# Mutational analysis of an antibody Fv modelled against a Burkholderiaceae copper chaperone

The starting design was an antibody Fv that sat across a largely helical face of its target, a copper chaperone from Burkholderiaceae. All structures and outcomes were computed, and none was measured experimentally.

Target sequence: MEFLLDHALDDEAARAVKHEIWRVDPDAKVQIDRATSRVTVDSWLFPEEFVVAFEDAGFTVRINDH

Starting design: VH: EVQLVESGGGLVQPKGSLKLSCAASGFTFSDATMNWVRQAPGKGLEWVARIDKKSRNYATYYADSVKDRFTISRDDSQSMLYLQMNNLKTEDTAMYYCVRYQVRLDSSGIVGLYIYWGQGTLVTVSA VL: DIQMTQSTSSLSASLGDRVTISCRASQDIHELLNWYQQKPDGTVKVLIYYADNLESGVPSRFSGSGSGTDYSLTISNLEQEDIATYFCQQDLLPRWTFGGGTKLEIK

A model of the two together, with the target as the first chain:
């Protein structure tokens, strides 16, 4: 699954994003493209589980359905 | 200025009960995840319990050593954190710290991790 | 649970020295590691979060590094106020675990 954040990601923000994903699923595989603010998550959970965590931490996010 | 002030510590006998309080100020308490961490005399730090914020349904987590004996709770309207400790044991003797934990993204997009500790309140469990 | 090991429990050094305190996790914690300073009076504050980010107001002589399972805190140009016990803590899981602490003394 892929998420689009509305915020440019420096090193600290990228770690915070990964941290929020791992709070939901500690076994998730996460890849971040900082230039495009795209976050790829490999998890057995539904994308909506992660959106709540992101928004709760103050990130604005969209699910990228592909 | 962030302040966390613990109270309610004291001397108690084994199998007794005690309720700790932590008064918070200088930040939006409802936006923070709250923790209790303890330190037995001459020992290291041990996490005790966590309570999440309202948007996470106030989810609670406990160390195995205190599960079913301790209850963490919060009152967001009063900016208070609590720890109800029942069936106390001598190994519960420790300094108990209130710890604020918060990930925050500011309006300029800078992420901060806000971790603040209170000064602690001493609990002594002795026959 | 993730075990955190600080192999050095106490360390003695001179003013102006550079010291390194090590911390090892029982599994990859993905740089989600915090460092705390506990002063002799019992007050605790965060120095470093997410392995290498310096907390606001902490002197630049403190730095953190590491990845995977191996992390370190470095203090350069030791000062008297650095007498403290230093703890690492994994922040990957909600059930926090701390290293055993490293007590720093100035000769």

Binder residues carry the prefix H: (heavy chain) or L: (light chain), and unprefixed residues belong to the target. Numbering is sequential along each chain and follows no antibody scheme.

The light chain covered the helix running from E12 to W22. L:Y50 lay against A16 and H19, L:L32 against H19 and W22, and L:H30 and L:L92 against W22, while L:D52 paired with R15 and L:D91 met H19. In the heavy chain, H:K53 and H:S55 engaged D56, H:L105 touched H7 and F59, and H:V111 covered E12, A13 and A16. R23 rested against H:Y101, close to the like charge of H:R50.

## 1. L:E31Y

L:E31, in CDR-L1, only grazed R15. The tyrosine mutant was predicted to perform worse against the target than the starting design, which remained the current lead. It could not be placed reliably on the target, so no contacts were available to explain the loss.

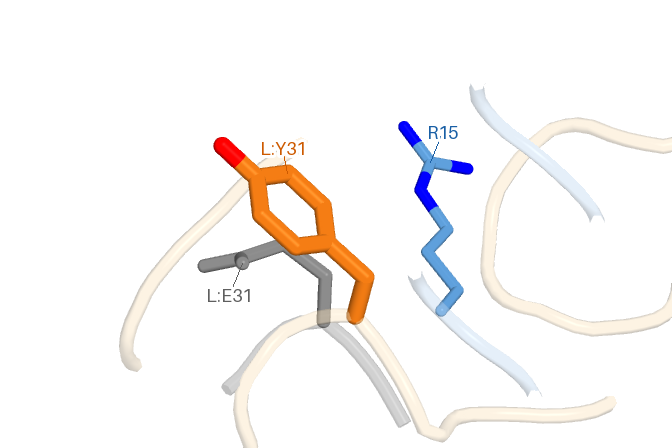
L:E31Y near R15, with the old side chain in gray, the new one in orange and the target in blue. Here and below, any dashes link polar atoms that lie close in one sampled model; the description keeps to bonds found in a majority of the models.

## 2. H:T33F + L:N53I

H:T33, in CDR-H1, had no persistent target contact, and L:N53, in CDR-L2, lay against E12. With both mutations, the Fv became a tighter predicted binder and was adopted as the current lead.

L:I53 still met E12, H:F33 had no consistent partner in this model, and H:R56 gained a salt bridge to D56. Isoleucine may cover the aliphatic part of E12 better, and phenylalanine may influence the neighbouring CDR-H2 loop, but neither mutation was tested alone.

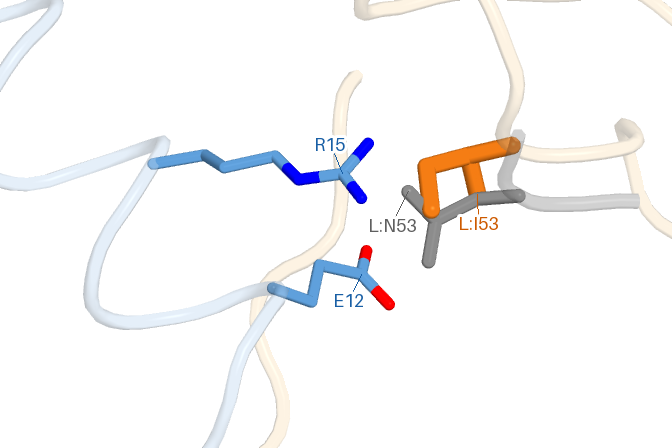
L:N53I beside target residues E12 and R15.

## 3. L:H30R

L:H30, in CDR-L1, rested against W22. After mutation to arginine, the Fv was expected to bind more tightly, and the change was carried forward.

L:R30 kept the W22 contact and added a hydrogen bond to the backbone of P26, in a target loop. Arginine can lie along an indole ring while donating a hydrogen bond beyond it, which may have helped. Other contacts shifted too: H:Y101 gained a hydrogen bond to R23, whereas L:L92 left W22 and the hold of H:K53 and H:R56 on D56 was partly lost.

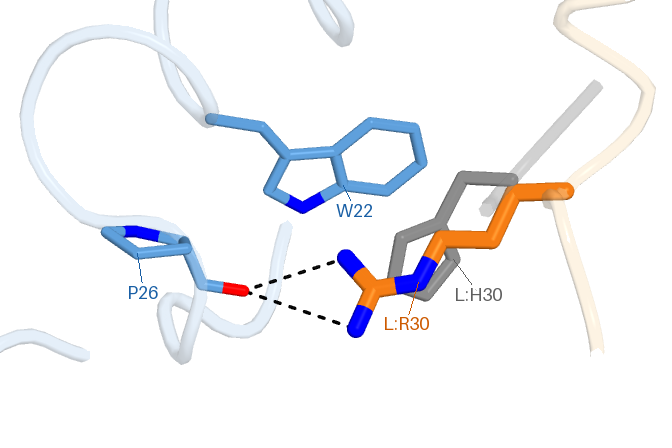
L:H30R with target residues W22 and P26.

## 4. L:Y50Q

In the current lead, L:Y50 of CDR-L2 spanned E12, R15 and A16 and made a backbone hydrogen bond with R15. The computed affinity of the glutamine mutant came out far behind.

L:Q50 retained only the backbone bond, and H:F33 lost a contact it had by then formed with R23. A flexible amide probably could not replace the broad surface that the ring laid across the helix.

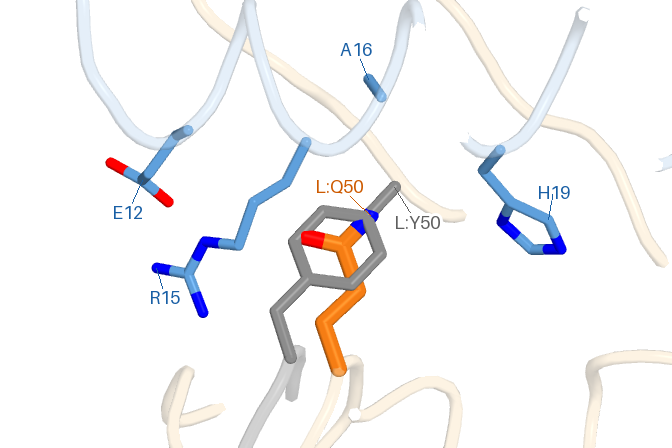
L:Y50Q with target residues E12, R15, A16 and H19.

## 5. L:D52S + L:D91L

L:D52, in CDR-L2, formed a salt bridge with R15, and L:D91, in CDR-L3, made a backbone hydrogen bond with H19. With both replaced, recognition of the target was predicted to deteriorate sharply, and the pair was dropped.

L:S52 offered R15 a neutral hydrogen bond, while L:L91 kept the backbone bond and lay against H19. H:Y101 also gained contact with H19, but H:R56 lost its salt bridges to E20 and D56. Weaker charge pairing was a plausible cause, although the two mutations could not be judged separately.

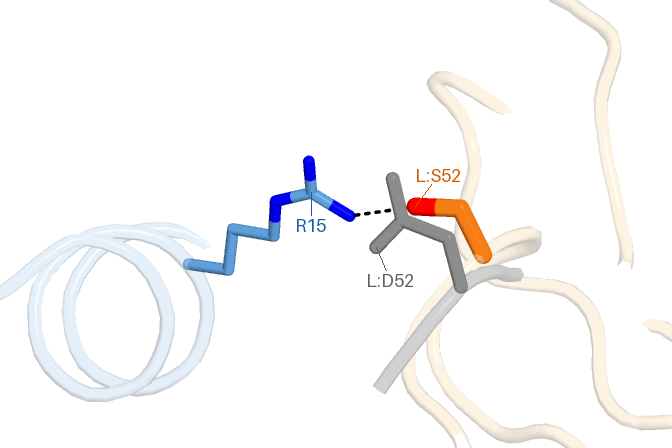
L:D52S beside target residue R15.

## 6. L:L32A

L:L32, in CDR-L1, nestled against H19 and W22. The alanine mutant was predicted to perform far worse than the current lead. No dependable model of the complex emerged, but shortening the leucine presumably removed nonpolar packing against both rings.

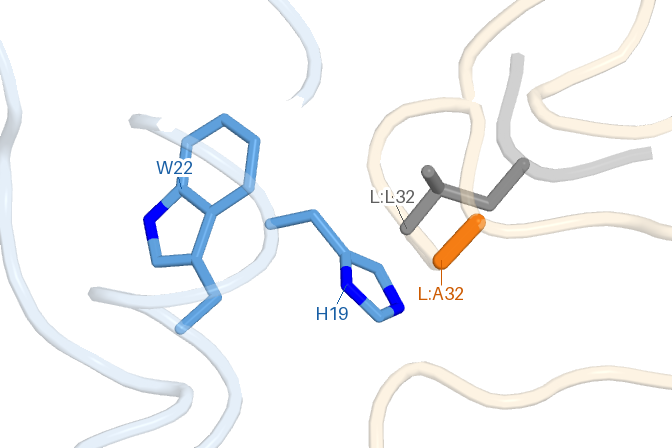
L:L32A with target residues H19 and W22.

## 7. H:L113E

H:L113, in CDR-H3, made only marginal contact with E12. Once glutamate was introduced, the Fv became a weaker predicted binder, and leucine was kept.

H:E113 found no lasting partner, although L:D91 gained contact with H19. An unpaired carboxylate near E12 may have been repelled or poorly solvated, but the contacts did not establish this.

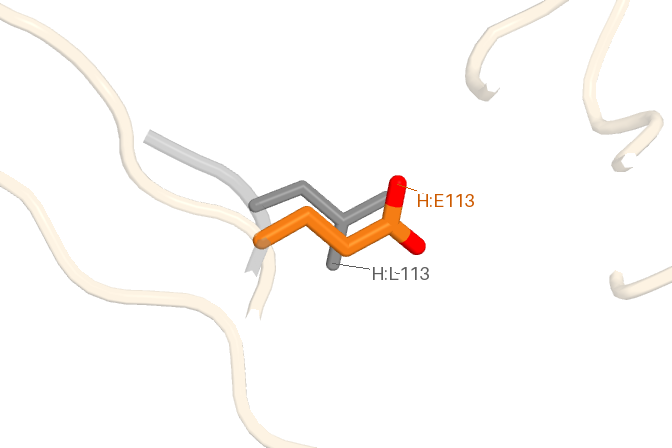
H:L113E, with no target residue near enough to be drawn.

## 8. L:L32Y

The leucine against H19 and W22 was next changed to tyrosine. After this mutation, the Fv was expected to bind more loosely than the current lead.

L:Y32 touched both rings and hydrogen-bonded to the backbone of R15 and H19, while H:F33 lost contact with R23. The larger side chain may have shifted the Fv at a cost that the new bonds did not repay. Together with L:L32A, this suggested a site suited to the size of leucine.

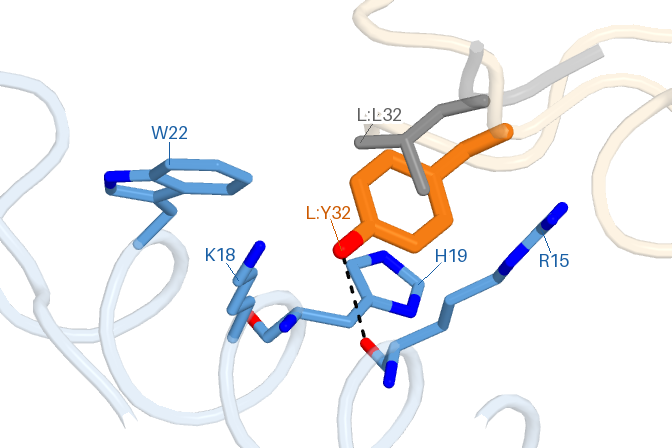
L:L32Y with target residues R15, K18, H19 and W22.

## 9. H:Y101E

H:Y101, in CDR-H3, was hydrogen-bonded to R23. The modelled affinity of the glutamate mutant came out ahead, and it became the current lead.

H:E101 formed a salt bridge with R23, and H:R56 no longer crowded that arginine with a like charge. H:V103 gained contact with E20, and L:Y50 exchanged its E12 contact for packing and a hydrogen bond with H19. Unlike H:E113, this carboxylate had a positive partner, and it probably eased repulsion in an arginine-rich region.

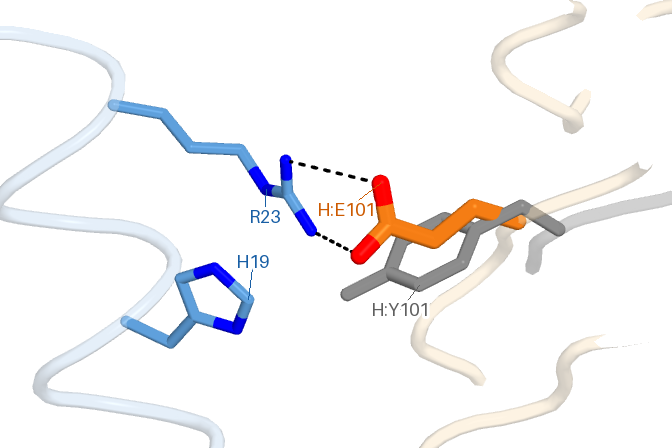
H:Y101E with target residues H19 and R23.

## 10. H:V103I + L:E31Y

H:V103, in CDR-H3, touched E20 and A57, whereas L:E31 had no regular partner. Predicted recognition continued essentially unaltered with the two mutations, which were not retained.

H:I103 additionally reached H19, and L:Y31 lay against R15, K18 and W22 while hydrogen-bonding to the R15 backbone. The extra contacts thus brought no net benefit. Since L:E31Y alone had been unfavorable in the starting design, opposing effects were possible but not demonstrated.

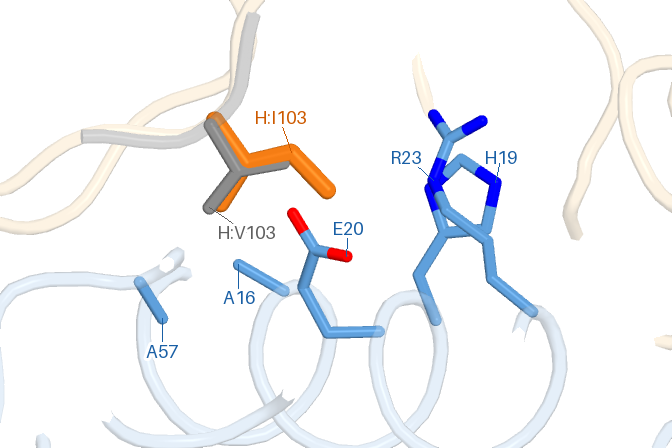
H:V103I with target residues A16, H19, E20, R23 and A57.

## 11. L:R30I

L:R30 lay along W22 and bonded to the P26 backbone. The isoleucine mutant was predicted to perform much worse than the current lead. L:I30 still touched W22 but could not donate the hydrogen bond, and its branched, nonpolar side chain may have fitted poorly beside the flat indole.

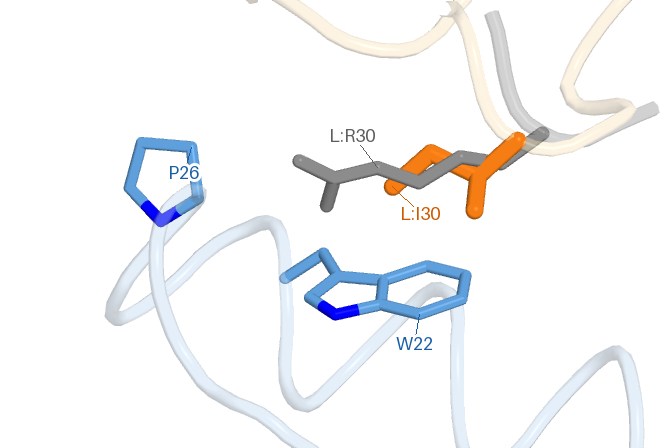
L:R30I with target residues W22 and P26.

## 12. H:K53T + L:I53N

H:K53, in CDR-H2, formed a salt bridge with D56, and L:I53 covered E12 and R15. Once both were mutated, the second back to its starting identity, the Fv became a weaker predicted binder, and the current lead stood.

H:T53 scarcely reached D56, and L:N53 touched only E12. The lost ion pair, the reduced cover of R15, or both could have been responsible.

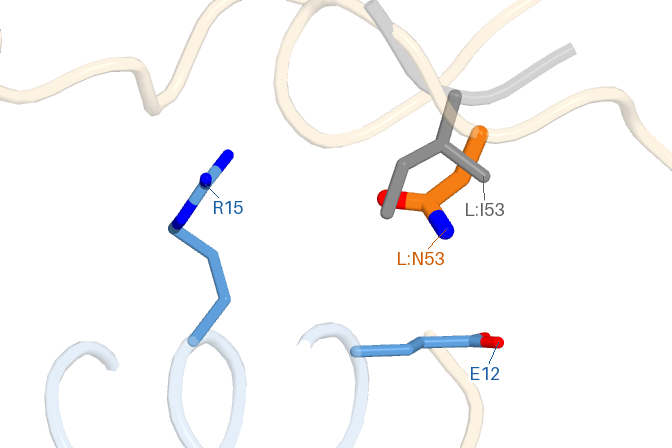
L:I53N with target residues E12 and R15.

## 13. L:R30H

L:R30, the partner of W22 and P26, was returned to histidine. After this reversion, the Fv was expected to bind about as before, and arginine was kept.

L:H30 touched W22 without the P26 hydrogen bond, while L:L92 gained contact with W22 and L:L93 with P26. These CDR-L3 contacts may have compensated. The advantage of arginine in mutant 3 therefore did not recur in the background containing H:Y101E.

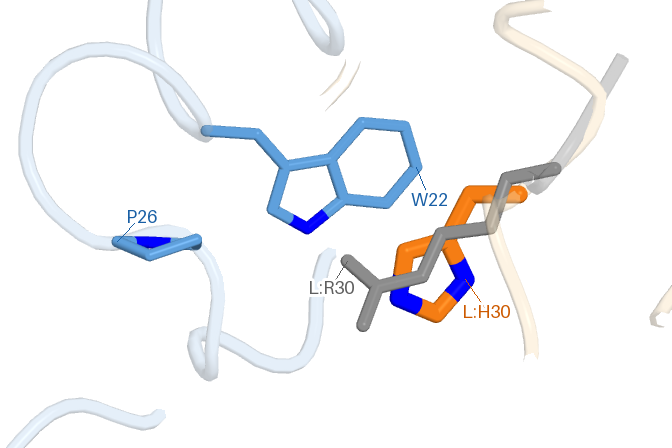
L:R30H with target residues W22 and P26.

## 14. H:V111A

H:V111, in CDR-H3, contacted A13 and F59. The computed affinity of the alanine mutant came out roughly even with the current lead, which was retained. H:A111 touched only A13, implying that the contact with F59 contributed little.

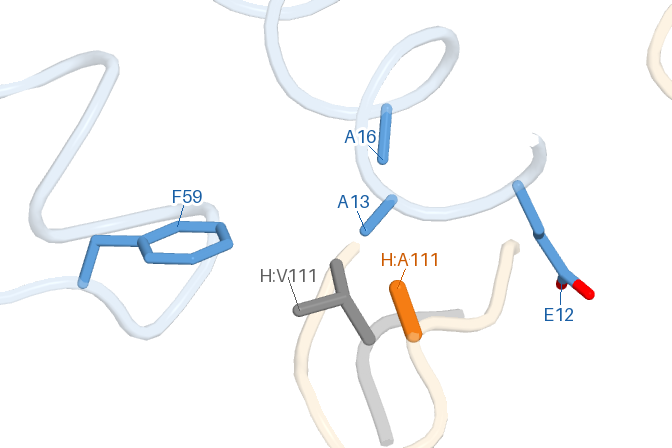
H:V111A with target residues E12, A13, A16 and F59.

## 15. L:D91H

L:D91 lay against H19 and made a backbone hydrogen bond with it. With histidine here, recognition was predicted to deteriorate severely, so aspartate stayed.

L:H91 hydrogen-bonded to R23 instead of H19. Also lost were the L:Y50 bond to H19, the H:F33 contact with R23 and the H:R56 salt bridge to E20. Both replacements tried here, including the leucine of mutant 5, added bulk and removed charge, so a small acidic residue may have supported the arrangement around H19.

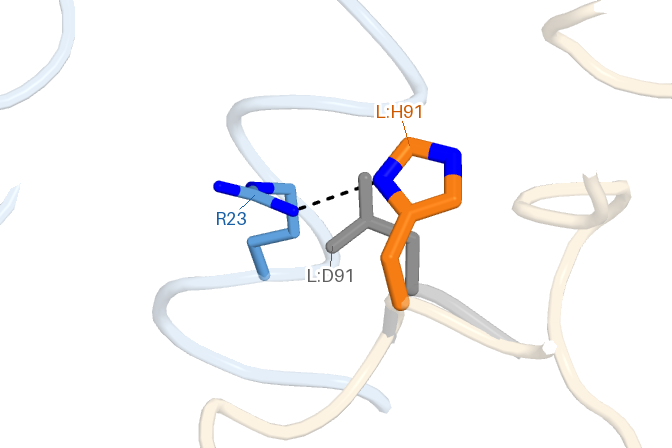
L:D91H near target residue R23, with the previous binder superposed on the new pose.

## 16. L:Y50I

L:Y50 now covered R15, A16 and H19, with a hydrogen bond to H19 and a backbone bond with R15. Once isoleucine was introduced, the Fv became a far weaker predicted binder than the current lead.

L:I50 kept only the R15 interactions, and the adjacent framework residue L:Y49 lost its hold on E12. Neither a polar nor an aliphatic substitute had matched tyrosine, which pointed to the reach and flat surface of its ring.

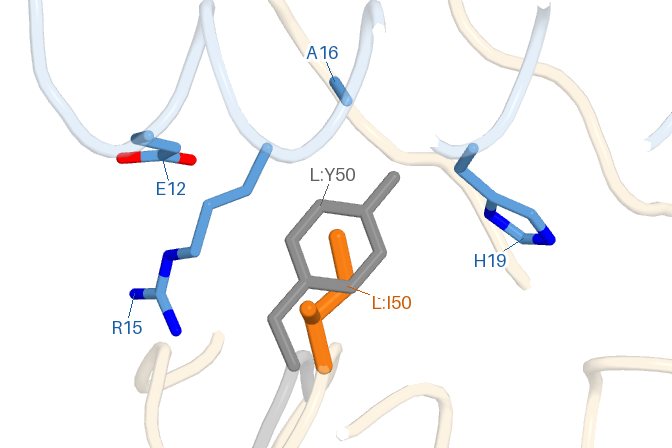
L:Y50I with target residues E12, R15, A16 and H19.

## 17. L:R30F

Phenylalanine replaced the arginine that linked W22 and the P26 backbone. After this mutation, the Fv was expected to bind more loosely than the current lead.

L:F30 met W22 without the hydrogen bond, and L:L92 regained contact with W22. Across this position, arginine and histidine fared best, phenylalanine less well and isoleucine worst, consistent with a preference for a flat group that is also polar.

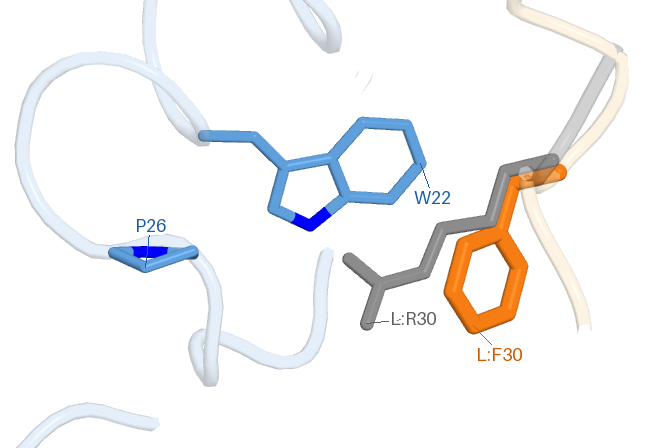
L:R30F with target residues W22 and P26.

## Final design and target preferences

The best design was mutant 9, carrying H:T33F + H:Y101E + L:H30R + L:N53I. It was predicted to bind far better than the starting design, and its interface was modelled with confidence.

Final design: VH: EVQLVESGGGLVQPKGSLKLSCAASGFTFSDAFMNWVRQAPGKGLEWVARIDKKSRNYATYYADSVKDRFTISRDDSQSMLYLQMNNLKTEDTAMYYCVREQVRLDSSGIVGLYIYWGQGTLVTVSA VL: DIQMTQSTSSLSASLGDRVTISCRASQDIRELLNWYQQKPDGTVKVLIYYADILESGVPSRFSGSGSGTDYSLTISNLEQEDIATYFCQQDLLPRWTFGGGTKLEIK

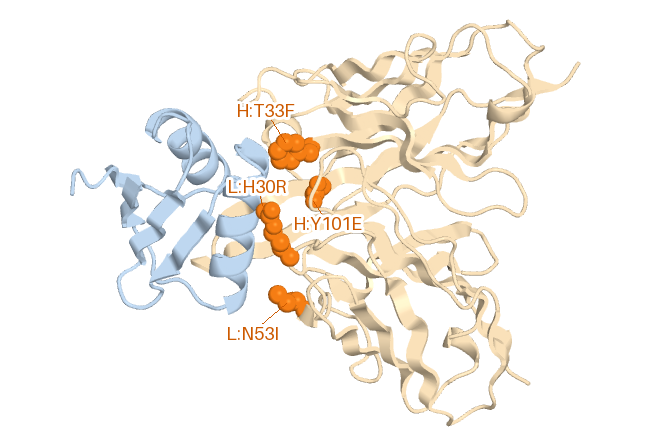
The whole final complex, with the target in pale blue, the binder in pale orange and the side chains that differ from the start as orange spheres.

The predictions favored a close light-chain fit around R15, H19 and W22. This meant tyrosine at L:50 across the helix, a medium-sized hydrophobic leucine at L:32, a small acidic aspartate at L:91, and arginine or histidine at L:30. They also favored complementary charges, most clearly glutamate at H:101 opposite R23. Aspartate at L:52 opposite R15, lysine at H:53 opposite D56, and the nonpolar L:I53 and H:F33 were supported only by paired mutations. Position H:111 tolerated alanine.

The predictions disfavored removing the ring at L:50, resizing L:32, enlarging and neutralizing L:91, making L:30 purely hydrophobic, or placing an unpaired acid at H:113. Additional contacts were not sufficient on their own, and the models favored preserving the fit along the helix while pairing the target's exposed charges.